# An antibody Fv against a CopC domain-containing protein

The target is a CopC domain-containing protein from Candidatus Rokubacteria bacterium.

Target sequence: MTALVLLPVEVGAHAFVRRTEPRMSANLAESPSQVRIWFDGPVERMYLDVRVESEDKRRVDKTDARLNPDDDTLVEVGLPRLPPGRYRVFWSVVARDGHKREGSFSFLVK

Starting heavy and light chains, each numbered sequentially: VH: EVQLQQSGAELVRAGSSVKMSCKASGYTFTVSSINWVKQRPGQGLEWIGYILPKHDWIKYNEKFKGKTTLTVDKSSSTAYMQLRSLTSEDSAVYFCARTELLKTRTAMEYWGQGTTLTVSS VL: DIQMTQTTSSLSASLGDRVTISCRASQDINGYLNWYQQKPDGTVKLLIYYASKLHSGVPSRFSGSGSGTDYSLTISNLEQEDIATYFCQQNLSSPQTFGGGTKLEIK

Structure prediction before any mutation:
Amino acid sequence: MTALVLLPVEVGAHAFVRRTEPRMSANLAESPSQVRIWFDGPVERMYLDVRVESEDKRRVDKTDARLNPDDDTLVEVGLPRLPPGRYRVFWSVVARDGHKREGSFSFLVK
Amino acid sequence: EVQLQQSGAELVRAGSSVKMSCKASGYTFTVSSINWVKQRPGQGLEWIGYILPKHDWIKYNEKFKGKTTLTVDKSSSTAYMQLRSLTSEDSAVYFCARTELLKTRTAMEYWGQGTTLTVSS
Amino acid sequence: DIQMTQTTSSLSASLGDRVTISCRASQDINGYLNWYQQKPDGTVKLLIYYASKLHSGVPSRFSGSGSGTDYSLTISNLEQEDIATYFCQQNLSSPQTFGGGTKLEIK
């Protein structure tokens, strides 16, 4: 077997995505009120960004991305009520080991 | 001893640009962010943004995003802030301040002495 | 954005007094609240971080308290060198924001 990883995960590095809400590639019946991203390790509070774009590349999130005050592995950003459509989440963090990590995923609002 | 030495006072014409500097010493420059803070005469403090030299990561307060450009020169441990299209609203004292990376309860621990900018019409 | 409010813009007190300066956030900031001192010559220094922790080299007559949306800075045994403007600042989320400041004068 030559394929070791189906997602961009670096073995032995911290701050890879463990879970998201919405889930990657989810088809949602209702507009989510926020995006939540759980990392496999702690990330820095002041060195993060999460933006959400509509299919036509307009930024739609509330520009309030933050590390959850009670969980230093959980990054959140607020969303307004979104019309039906496809959305892409772009995220950047600094892991507690000092390395920058970034990625993206999508979801659909029916 | 951590020190942030800022460039001298500037008197510039409206419509022009200015670039001020903040030279850091006494710590490892790349592992801390440099914040920039504006204070108009007799007024409070406004956070402009920060730059983290290790990653060239820049975060702006949206209020300043079209006004300012933050850069660093790692070889001289110097951070720069450029302000463009100057108006009288830009007349202020500008501070640089260090926040250490890898601290969970970070603050602007050390401040430069400030650079006074006066914009003339 | 999280708004920080210091309703008292200036106050006067006598040497040796205990002074309390208040700061209110527009939403819960979970103790991510710092206090800064700006001397009359413009010099700014960190006093308190994370609501109540004393920065290195700061005299013990300074203390911070509070939680949620309400925070305060207390200066005991007021000294001449404490003439300054005091700013609170939240660093829970971007943009980091400051209170309007409280100018302290000695009678």
């Amino acid at each position: 077997m030559t394929a070791l990883v189906l997602l961009p995960v670096e073995v032995g590095a911290h701050a890879f995505v463990r879970r998201t809400e919405p889930r990657m590639s989810a088809n949602l019946a209702e507009s989510p009120s926020q995006v939540r991203i759980w990392f496999d390790g702690p990330v820095e509070r002041m060195y993060l960004d999460v933006r959400v774009e509509s299919e036509d590349k307009r930024r739609v999130d509330k520009t309030d991305a933050r590390l959850n005050p009670d969980d230093d592995t959980l990054v959140e950003v607020g969303l307004p009520r979104l019309p039906p459509g496809r959305y892409r989440v772009f995220w950047s963090v600094v892991a507690r080991d000092g390395h920058k990590r970034e990625g993206s995923f999508s979801f659909l609002v029916k | 001893e951590v020190q942030l030495q800022q460039s001298g006072a500037e008197l510039v014409r409206a419509g022009s640009s200015v670039k001020m500097s903040c030279k850091a010493s006494g710590y490892t420059f790349t592992v801390s962010s440099i914040n920039w803070v504006k204070q108009r005469p007799g007024q409070g403090l406004e956070w402009i943004g920060y730059i983290l030299p290790k990653h060239d990561w820049i975060k702006y307060n949206e209020k300043f995003k079209g006004k300012t450009t933050l850069t660093v020169d790692k070889s001289s441990s110097t951070a720069y802030m450029q302000l463009r299209s100057l108006t009288s609203e830009d007349s202020a004292v500008y501070f640089c301040a260090r926040t250490e990376l890898l601290k969970t309860r970070t603050a602007m621990e050390y401040w430069g002495q400030g650079t006074t900018l006066t914009v003339s019409s | 954005d999280i708004q920080m409010t210091q309703t008292t813009s200036s106050l006067s007190a006598s040497l040796g007094d205990r002074v309390t300066i208040s700061c209110r956030a527009s939403q819960d900031i979970n103790g991510y609240l710092n206090w800064y001192q700006q001397k009359p010559d413009g010099t700014v220094k960190l006093l308190i971080y994370y609501a109540s922790k004393l920065h290195s080299g700061v005299p013990s007559r300074f203390s911070g308290s509070g939680s949620g949306t309400d925070y305060s800075l207390t200066i005991s045994n007021l000294e001449q060198e404490d003439i300054a403007t005091y700013f609170c600042q939240q660093n829970l989320s971007s943009p980091q924001t400051f209170g309007g400041g409280t100018k302290l004068e000695i009678k």

All the structures and binding effects here come from computation rather than measurement.

## The loops facing target R45 and P69

Round 1. Is the variant with light N30Y and light N91S worth pursuing for binding?

Prediction: Yes, it should bind better than the starting design. It becomes the template, the best design so far, on which the next replacements are made. Light 30 rests against target P69 before and after, and light 91 only grazes target R45 and M46 either way. Heavy T106 gains contact with target M46. An aromatic ring often sits well on proline, but this round cannot divide the credit.

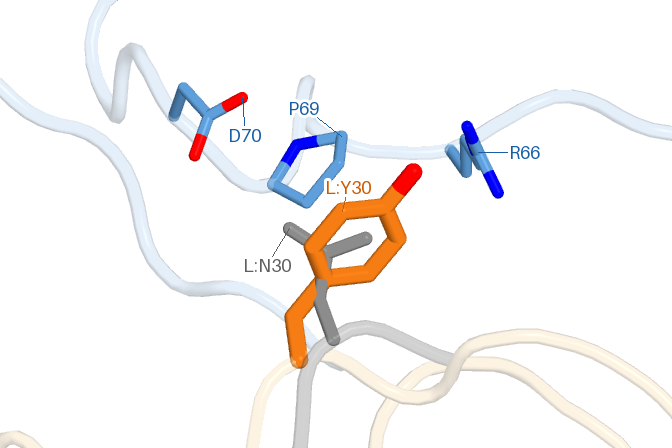
Light N30Y, with the old side chain gray, the new one orange, and target R66, P69 and D70 blue. In every panel, a dashed line is a polar contact in that particular model; the text follows the consensus of the predictions, so the two can differ.

Round 2. Is heavy T106P better, worse or the same as the template for binding?

Prediction: About the same, so the template stays. Threonine touches target M46, while proline reaches both R45 and M46, and light Y32 picks up target P69. The extra contacts bring no clear computed benefit.

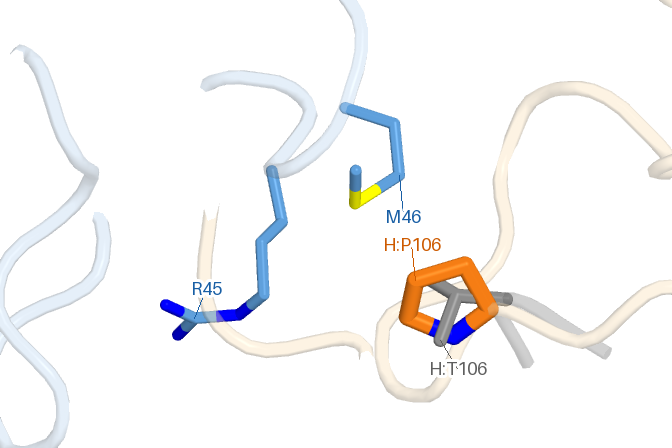
Heavy T106P beside target R45 and M46.

## Heavy CDR2 and the CDR3 loops

Round 3. Suppose heavy H55F is present. Does the antibody become a poorer binder?

Prediction: Yes, a far poorer one, and we keep histidine. Heavy H55 hydrogen-bonds to the backbone of target G98 and lies against H99 and K100. Phenylalanine offers a ring without the nitrogens that make such a bond possible. That is a plausible cause, although the variant cannot be placed reliably on the target, so its contacts are unknown.

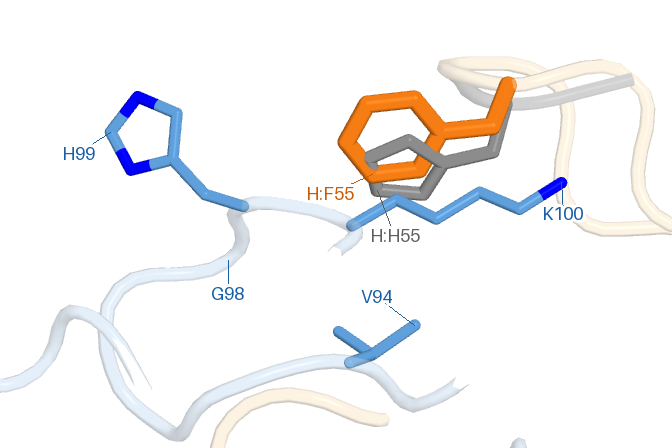
Heavy H55F laid onto the earlier design's pose, with target V94, G98, H99 and K100.

Round 4. Would the antibody bind better or worse after heavy Y50F and heavy H55K?

Prediction: Worse, apparently, and neither is kept. Without its hydroxyl, heavy 50 still touches target Y47 but loses both its packing and its backbone hydrogen bond with M46. Lysine at heavy 55 gives up the bond to target G98 and merely brushes K100. Light Y32 gains a bond to the backbone of target P69, seemingly too little to compensate. Either replacement could be responsible.

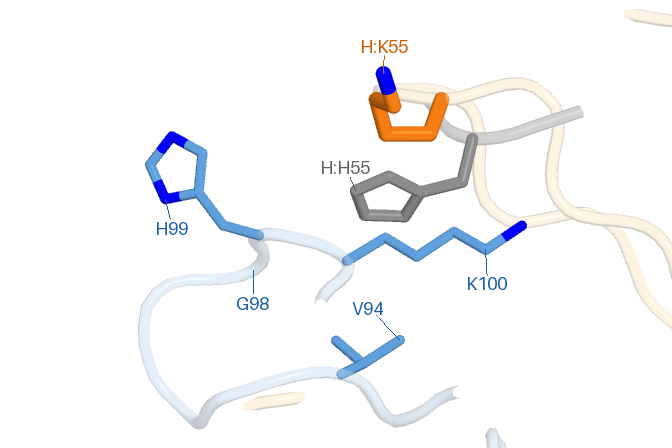
Heavy H55K near target V94, G98, H99 and K100.

Round 5. Is it correct to say that heavy T106P with light P95S outperforms the template?

Prediction: Correct, by a large margin, and both enter the template. Heavy P106 again adds target R45 to the contact with M46. Light 95, previously without a steady partner, now grazes target T63. Heavy H55 gains target V94, and heavy K59 settles against target D49 and bonds to the L48 backbone.

Since heavy T106P alone changes little, light P95S appears to matter, by itself or in combination. Its faint contact hardly explains the gain; perhaps removing proline lets light CDR3 sit more comfortably.

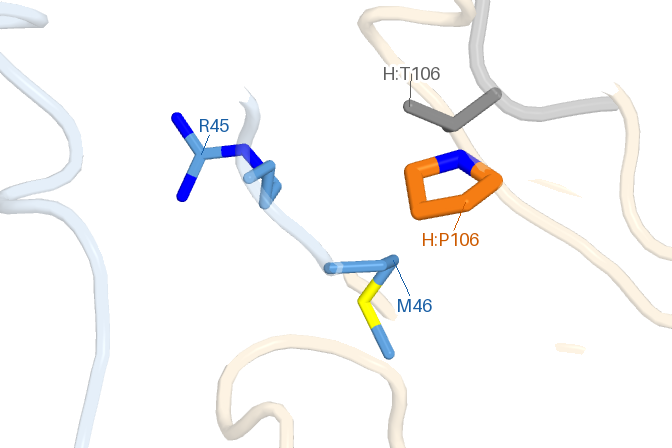
Heavy T106P with target R45 and M46.

Round 6. Is the variant with heavy Y50P and light S94Y worth pursuing?

Prediction: No, it should bind far worse, and we set it aside. Proline at heavy 50 loses the bond to the target M46 backbone and scarcely reaches Y47. Tyrosine at light 94 keeps the backbone pairing with target A65, but trades M46 for D49 and loses serine's hydrogen bond to the L48 backbone. Heavy L52, H55 and W57 also shed contacts, suggesting a disturbed heavy CDR2.

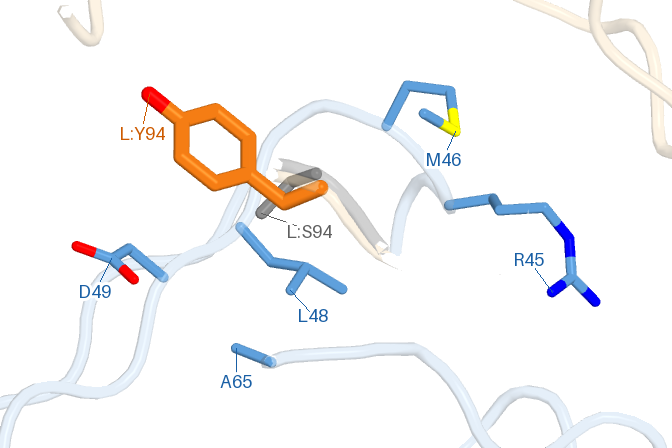
Light S94Y among target M46, L48, D49 and A65.

## The rim along target E44 to L48

Round 7. With heavy P106L and light Y30E, is binding better, worse or the same?

Prediction: Far worse, so the template stands. Heavy P106 lies against target R45 and M46, and light Y30 against target P69, whereas the variant has no dependable bound arrangement. Leucine may fit poorly where the compact proline sits, and glutamate may be a poor partner for a nonpolar ring, but we cannot separate the two.

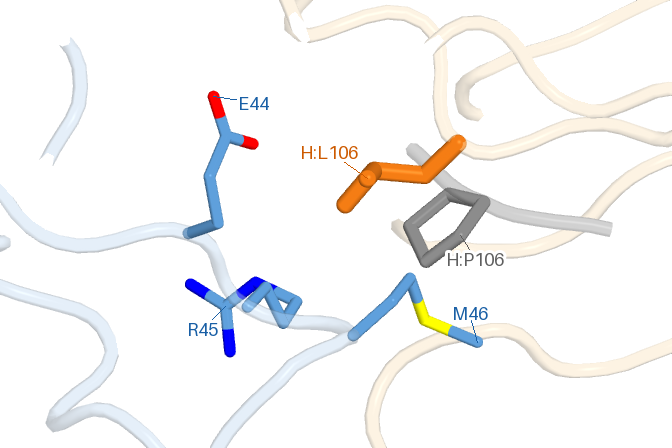
Heavy P106L near target E44, R45 and M46.

Round 8. Suppose we make heavy T99M. Is the result a poorer binder?

Prediction: No, a better one, and it becomes the template. The backbone at heavy 99 keeps its hydrogen bond to target Y47, and the longer side chain now reaches target M46. Flexible, nonpolar methionine plausibly helps bury its counterpart. At target T63, light S95 packs more closely while light D1 loses its hydrogen bonds.

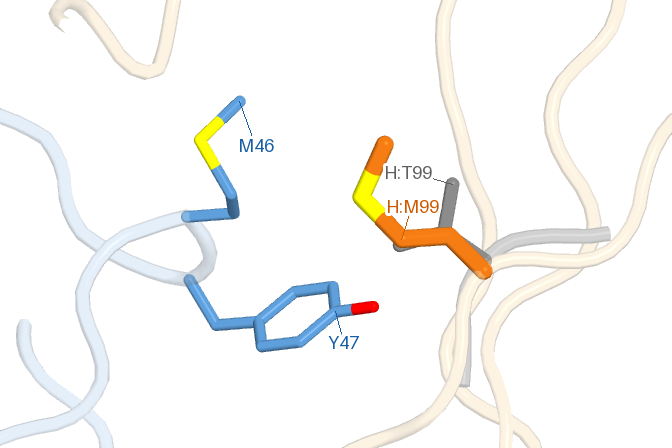
Heavy T99M beside target M46 and Y47.

Round 9. Would binding be better or worse after light S94R?

Prediction: Much worse, and serine stays. Light S94 nestles against target M46 and L48, hydrogen-bonds to the L48 backbone, and pairs its own backbone with target A65. The arginine variant yields no trustworthy complex. A long, charged side chain probably cannot be accommodated so close to the target's main chain.

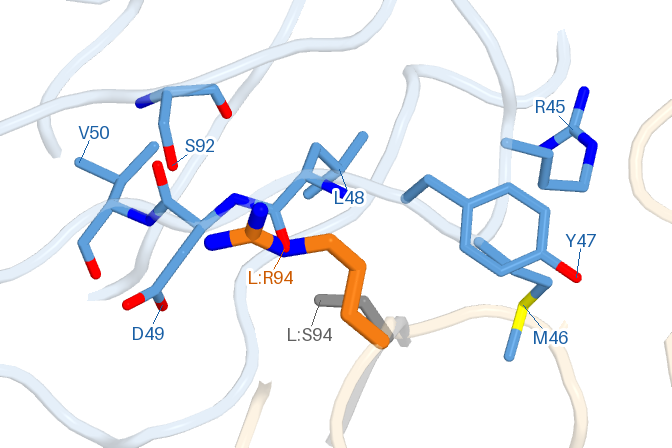
Light S94R laid onto the earlier design's pose, with target R45 through V50 and S92.

Round 10. Is it fair to say that heavy L102N outperforms the template?

Prediction: No, the two are on par, and leucine is retained. Asparagine loses the packing against target E44, but the hydrogen bond to E44 survives because it comes from the binder's backbone. That packing seems to contribute little.

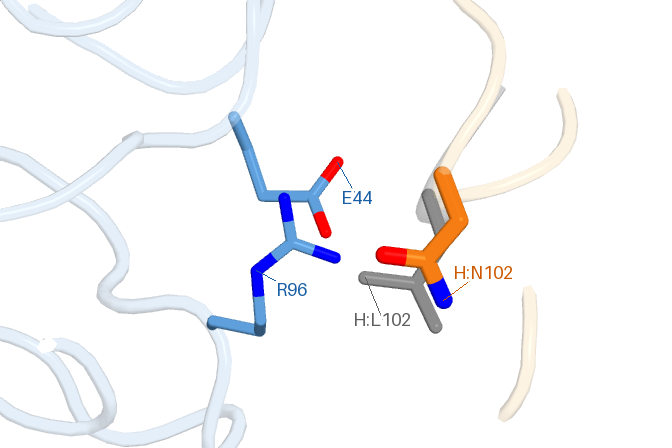
Heavy L102N with target E44 and R96.

Round 11. Is light S91Y worth pursuing for binding?

Prediction: No, it is expected to bind far worse and is dropped. Serine only skims target M46, while tyrosine presses on both R45 and M46. Elsewhere, hydrogen bonds vanish between heavy K59 and target L48 and between light Q27 and target D64, and light S95 leaves target T63. The bulky ring may win its local contacts by wedging the partners apart.

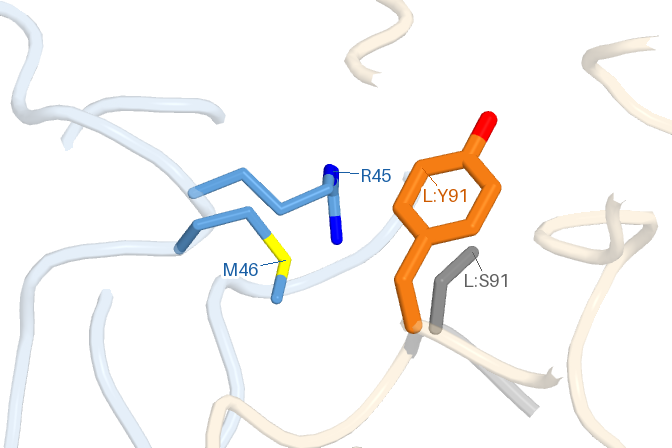
Light S91Y beside target R45 and M46.

Round 12. Is light Y32D with light S94I better, worse or the same as the template?

Prediction: Worse, so neither is carried forward. At light 32, a salt bridge to target R45 replaces tyrosine's hydrogen bond and packing. Isoleucine at light 94 keeps the packing and the backbone pairing with target A65, but loses the bond to the L48 backbone. Heavy K59 also loses its bond there and approaches the like-charged target R59, while other hydrogen bonds come and go. The new salt bridge apparently cannot cover these costs.

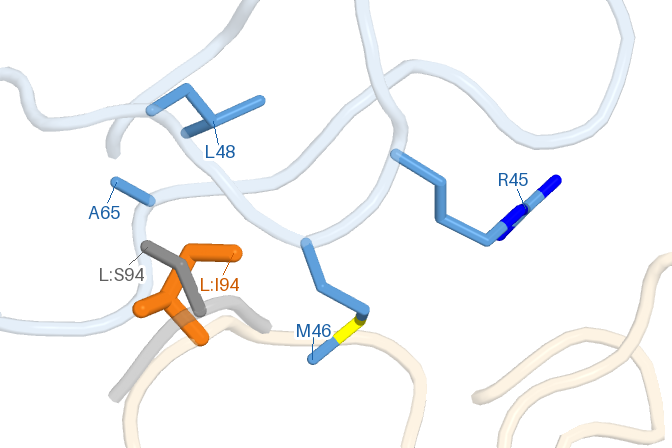
Light S94I among target R45, M46, L48 and A65.

## The surfaces around target M46 and Y47

Round 13. Suppose heavy W57F is present. Does this make a poorer binder?

Prediction: No, a better one, and phenylalanine joins the template. Tryptophan contacts target Y47, L48, S92, V94 and K100. Phenylalanine keeps them all and adds V93. The smaller ring may settle more neatly into this largely nonpolar patch, where tryptophan's ring nitrogen shows no hydrogen bond to the target.

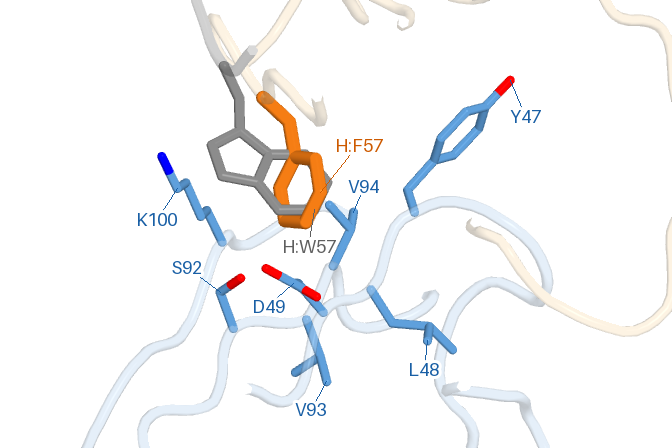
Heavy W57F with target Y47, L48, S92, V93, V94 and K100.

Round 14. Would the antibody bind better or worse after light S91N?

Prediction: Neither, it should be similar, and we keep serine. Asparagine makes fuller contact with target M46, heavy M99 gains packing with target Y47, and light S95 loses target T63. Because this restores the starting residue, it suggests that light N30Y supplies the gain in round 1, although the surroundings have since changed.

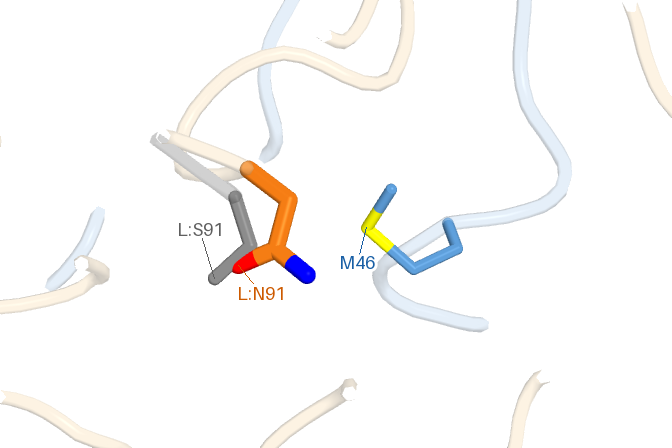
Light S91N next to target M46.

Round 15. Is it correct to say that heavy S33D outperforms the template?

Prediction: Incorrect; it falls far short and is discarded. Serine both touches and hydrogen-bonds to target Y47. Aspartate keeps the touch without the bond, and light S95 slips off target T63. A likely cost is a partly buried negative charge with no partner.

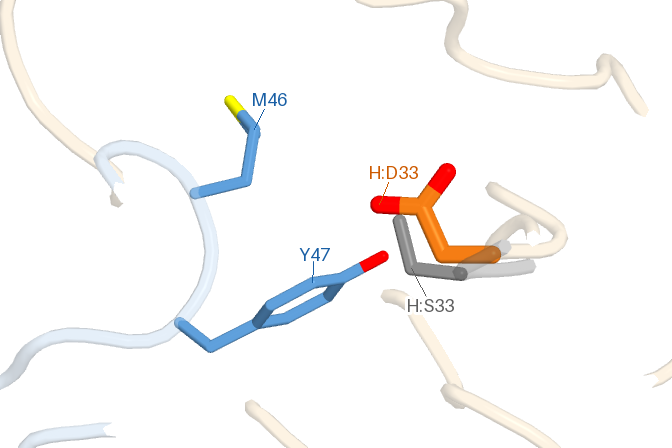
Heavy S33D beside target M46 and Y47.

Round 16. Is the light S94L variant worth pursuing?

Prediction: No, it should bind far worse, leaving the template unchanged. Leucine might seem a natural match for target M46 and L48, yet no reliable complex emerges. Like the other replacements tried here, it is larger than serine, which suggests that the site needs a small hydroxyl-bearing residue to bond to the target L48 backbone.

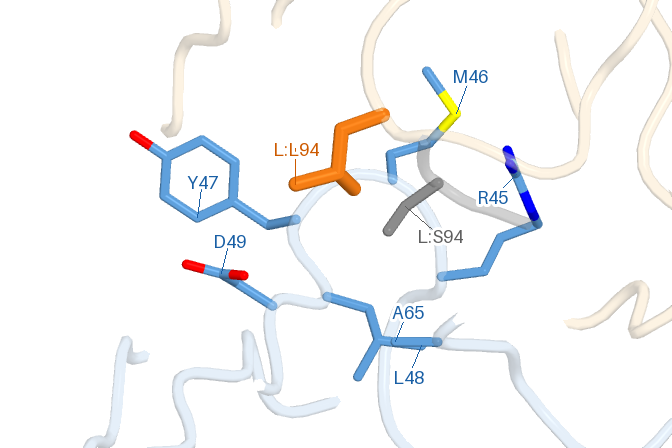
Light S94L with target R45 through D49 and A65.

Round 17. With heavy S33Y and heavy T104S, is binding better, worse or the same?

Prediction: Far worse, and neither is adopted. Tyrosine at heavy 33 bonds to target E44 and lies against M46 and Y47, but the hydrogen bond to Y47 is gone. Heavy 104, which only grazes target R45 in the template, now also skims L67, N68, P69 and D72. The antibody shifts, gaining some contacts through heavy Y50 and F57 while pulling heavy L52 off target Y47 and heavy H55 off target V94 and K100. Crowding by tyrosine is a likely cause, though it is not tested alone.

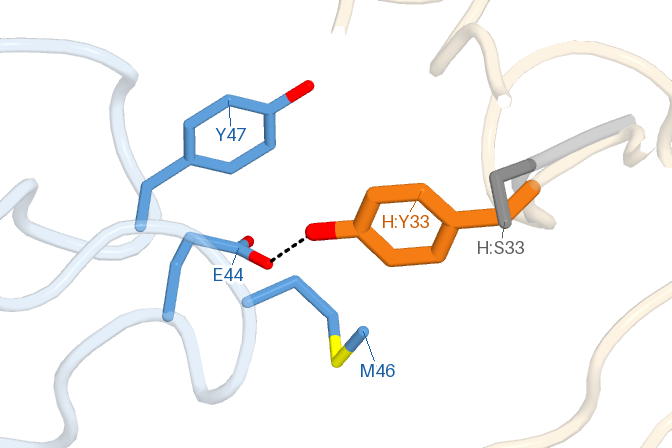
Heavy S33Y with the old binder laid onto the new pose, near target E44, M46 and Y47.

## The interface as a whole

The best design is the template from round 13, carrying heavy W57F, T99M and T106P with light N30Y, N91S and P95S. It is predicted to bind far better than the start, with a confidently modelled interface.

Final sequences: VH: EVQLQQSGAELVRAGSSVKMSCKASGYTFTVSSINWVKQRPGQGLEWIGYILPKHDFIKYNEKFKGKTTLTVDKSSSTAYMQLRSLTSEDSAVYFCARMELLKTRPAMEYWGQGTTLTVSS VL: DIQMTQTTSSLSASLGDRVTISCRASQDIYGYLNWYQQKPDGTVKLLIYYASKLHSGVPSRFSGSGSGTDYSLTISNLEQEDIATYFCQQSLSSSQTFGGGTKLEIK

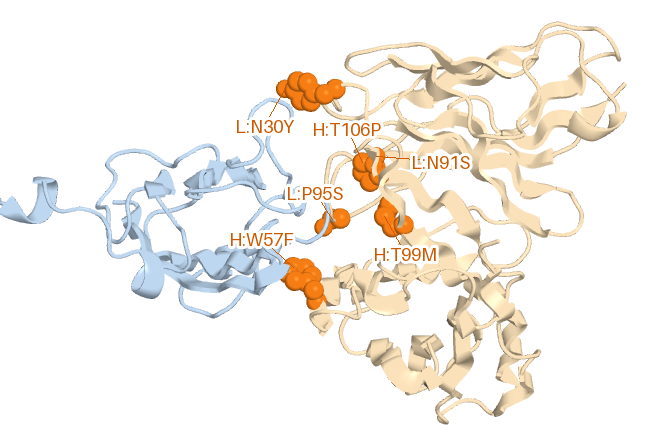
The final complex, with the target pale blue, the binder pale orange, and side chains that differ from the start as orange spheres.

So what does this target want from a binder? The predictions favor well-fitted nonpolar cover for target M46, Y47, L48 and the strand around V94, with phenylalanine at heavy 57 and methionine at heavy 99. Tyrosine at light 30, over target P69, and the combination of heavy P106 with light S95 are also favored, though their support comes from paired replacements.

Around that cover, the predictions favor keeping closely placed hydrogen bonds: heavy S33 to target Y47, and heavy Y50, heavy H55 and light S94 to the backbones of target M46, G98 and L48, respectively. Light 91 accepts serine or asparagine, and heavy 102, which bonds through its backbone, accepts leucine or asparagine.

They disfavor enlarging light S94, putting charge or bulk at heavy 33, placing tyrosine at light 91, and exchanging heavy H55 for a nonpolar ring. Added contact tends to help predicted binding only when the central hydrogen bonds stay in place.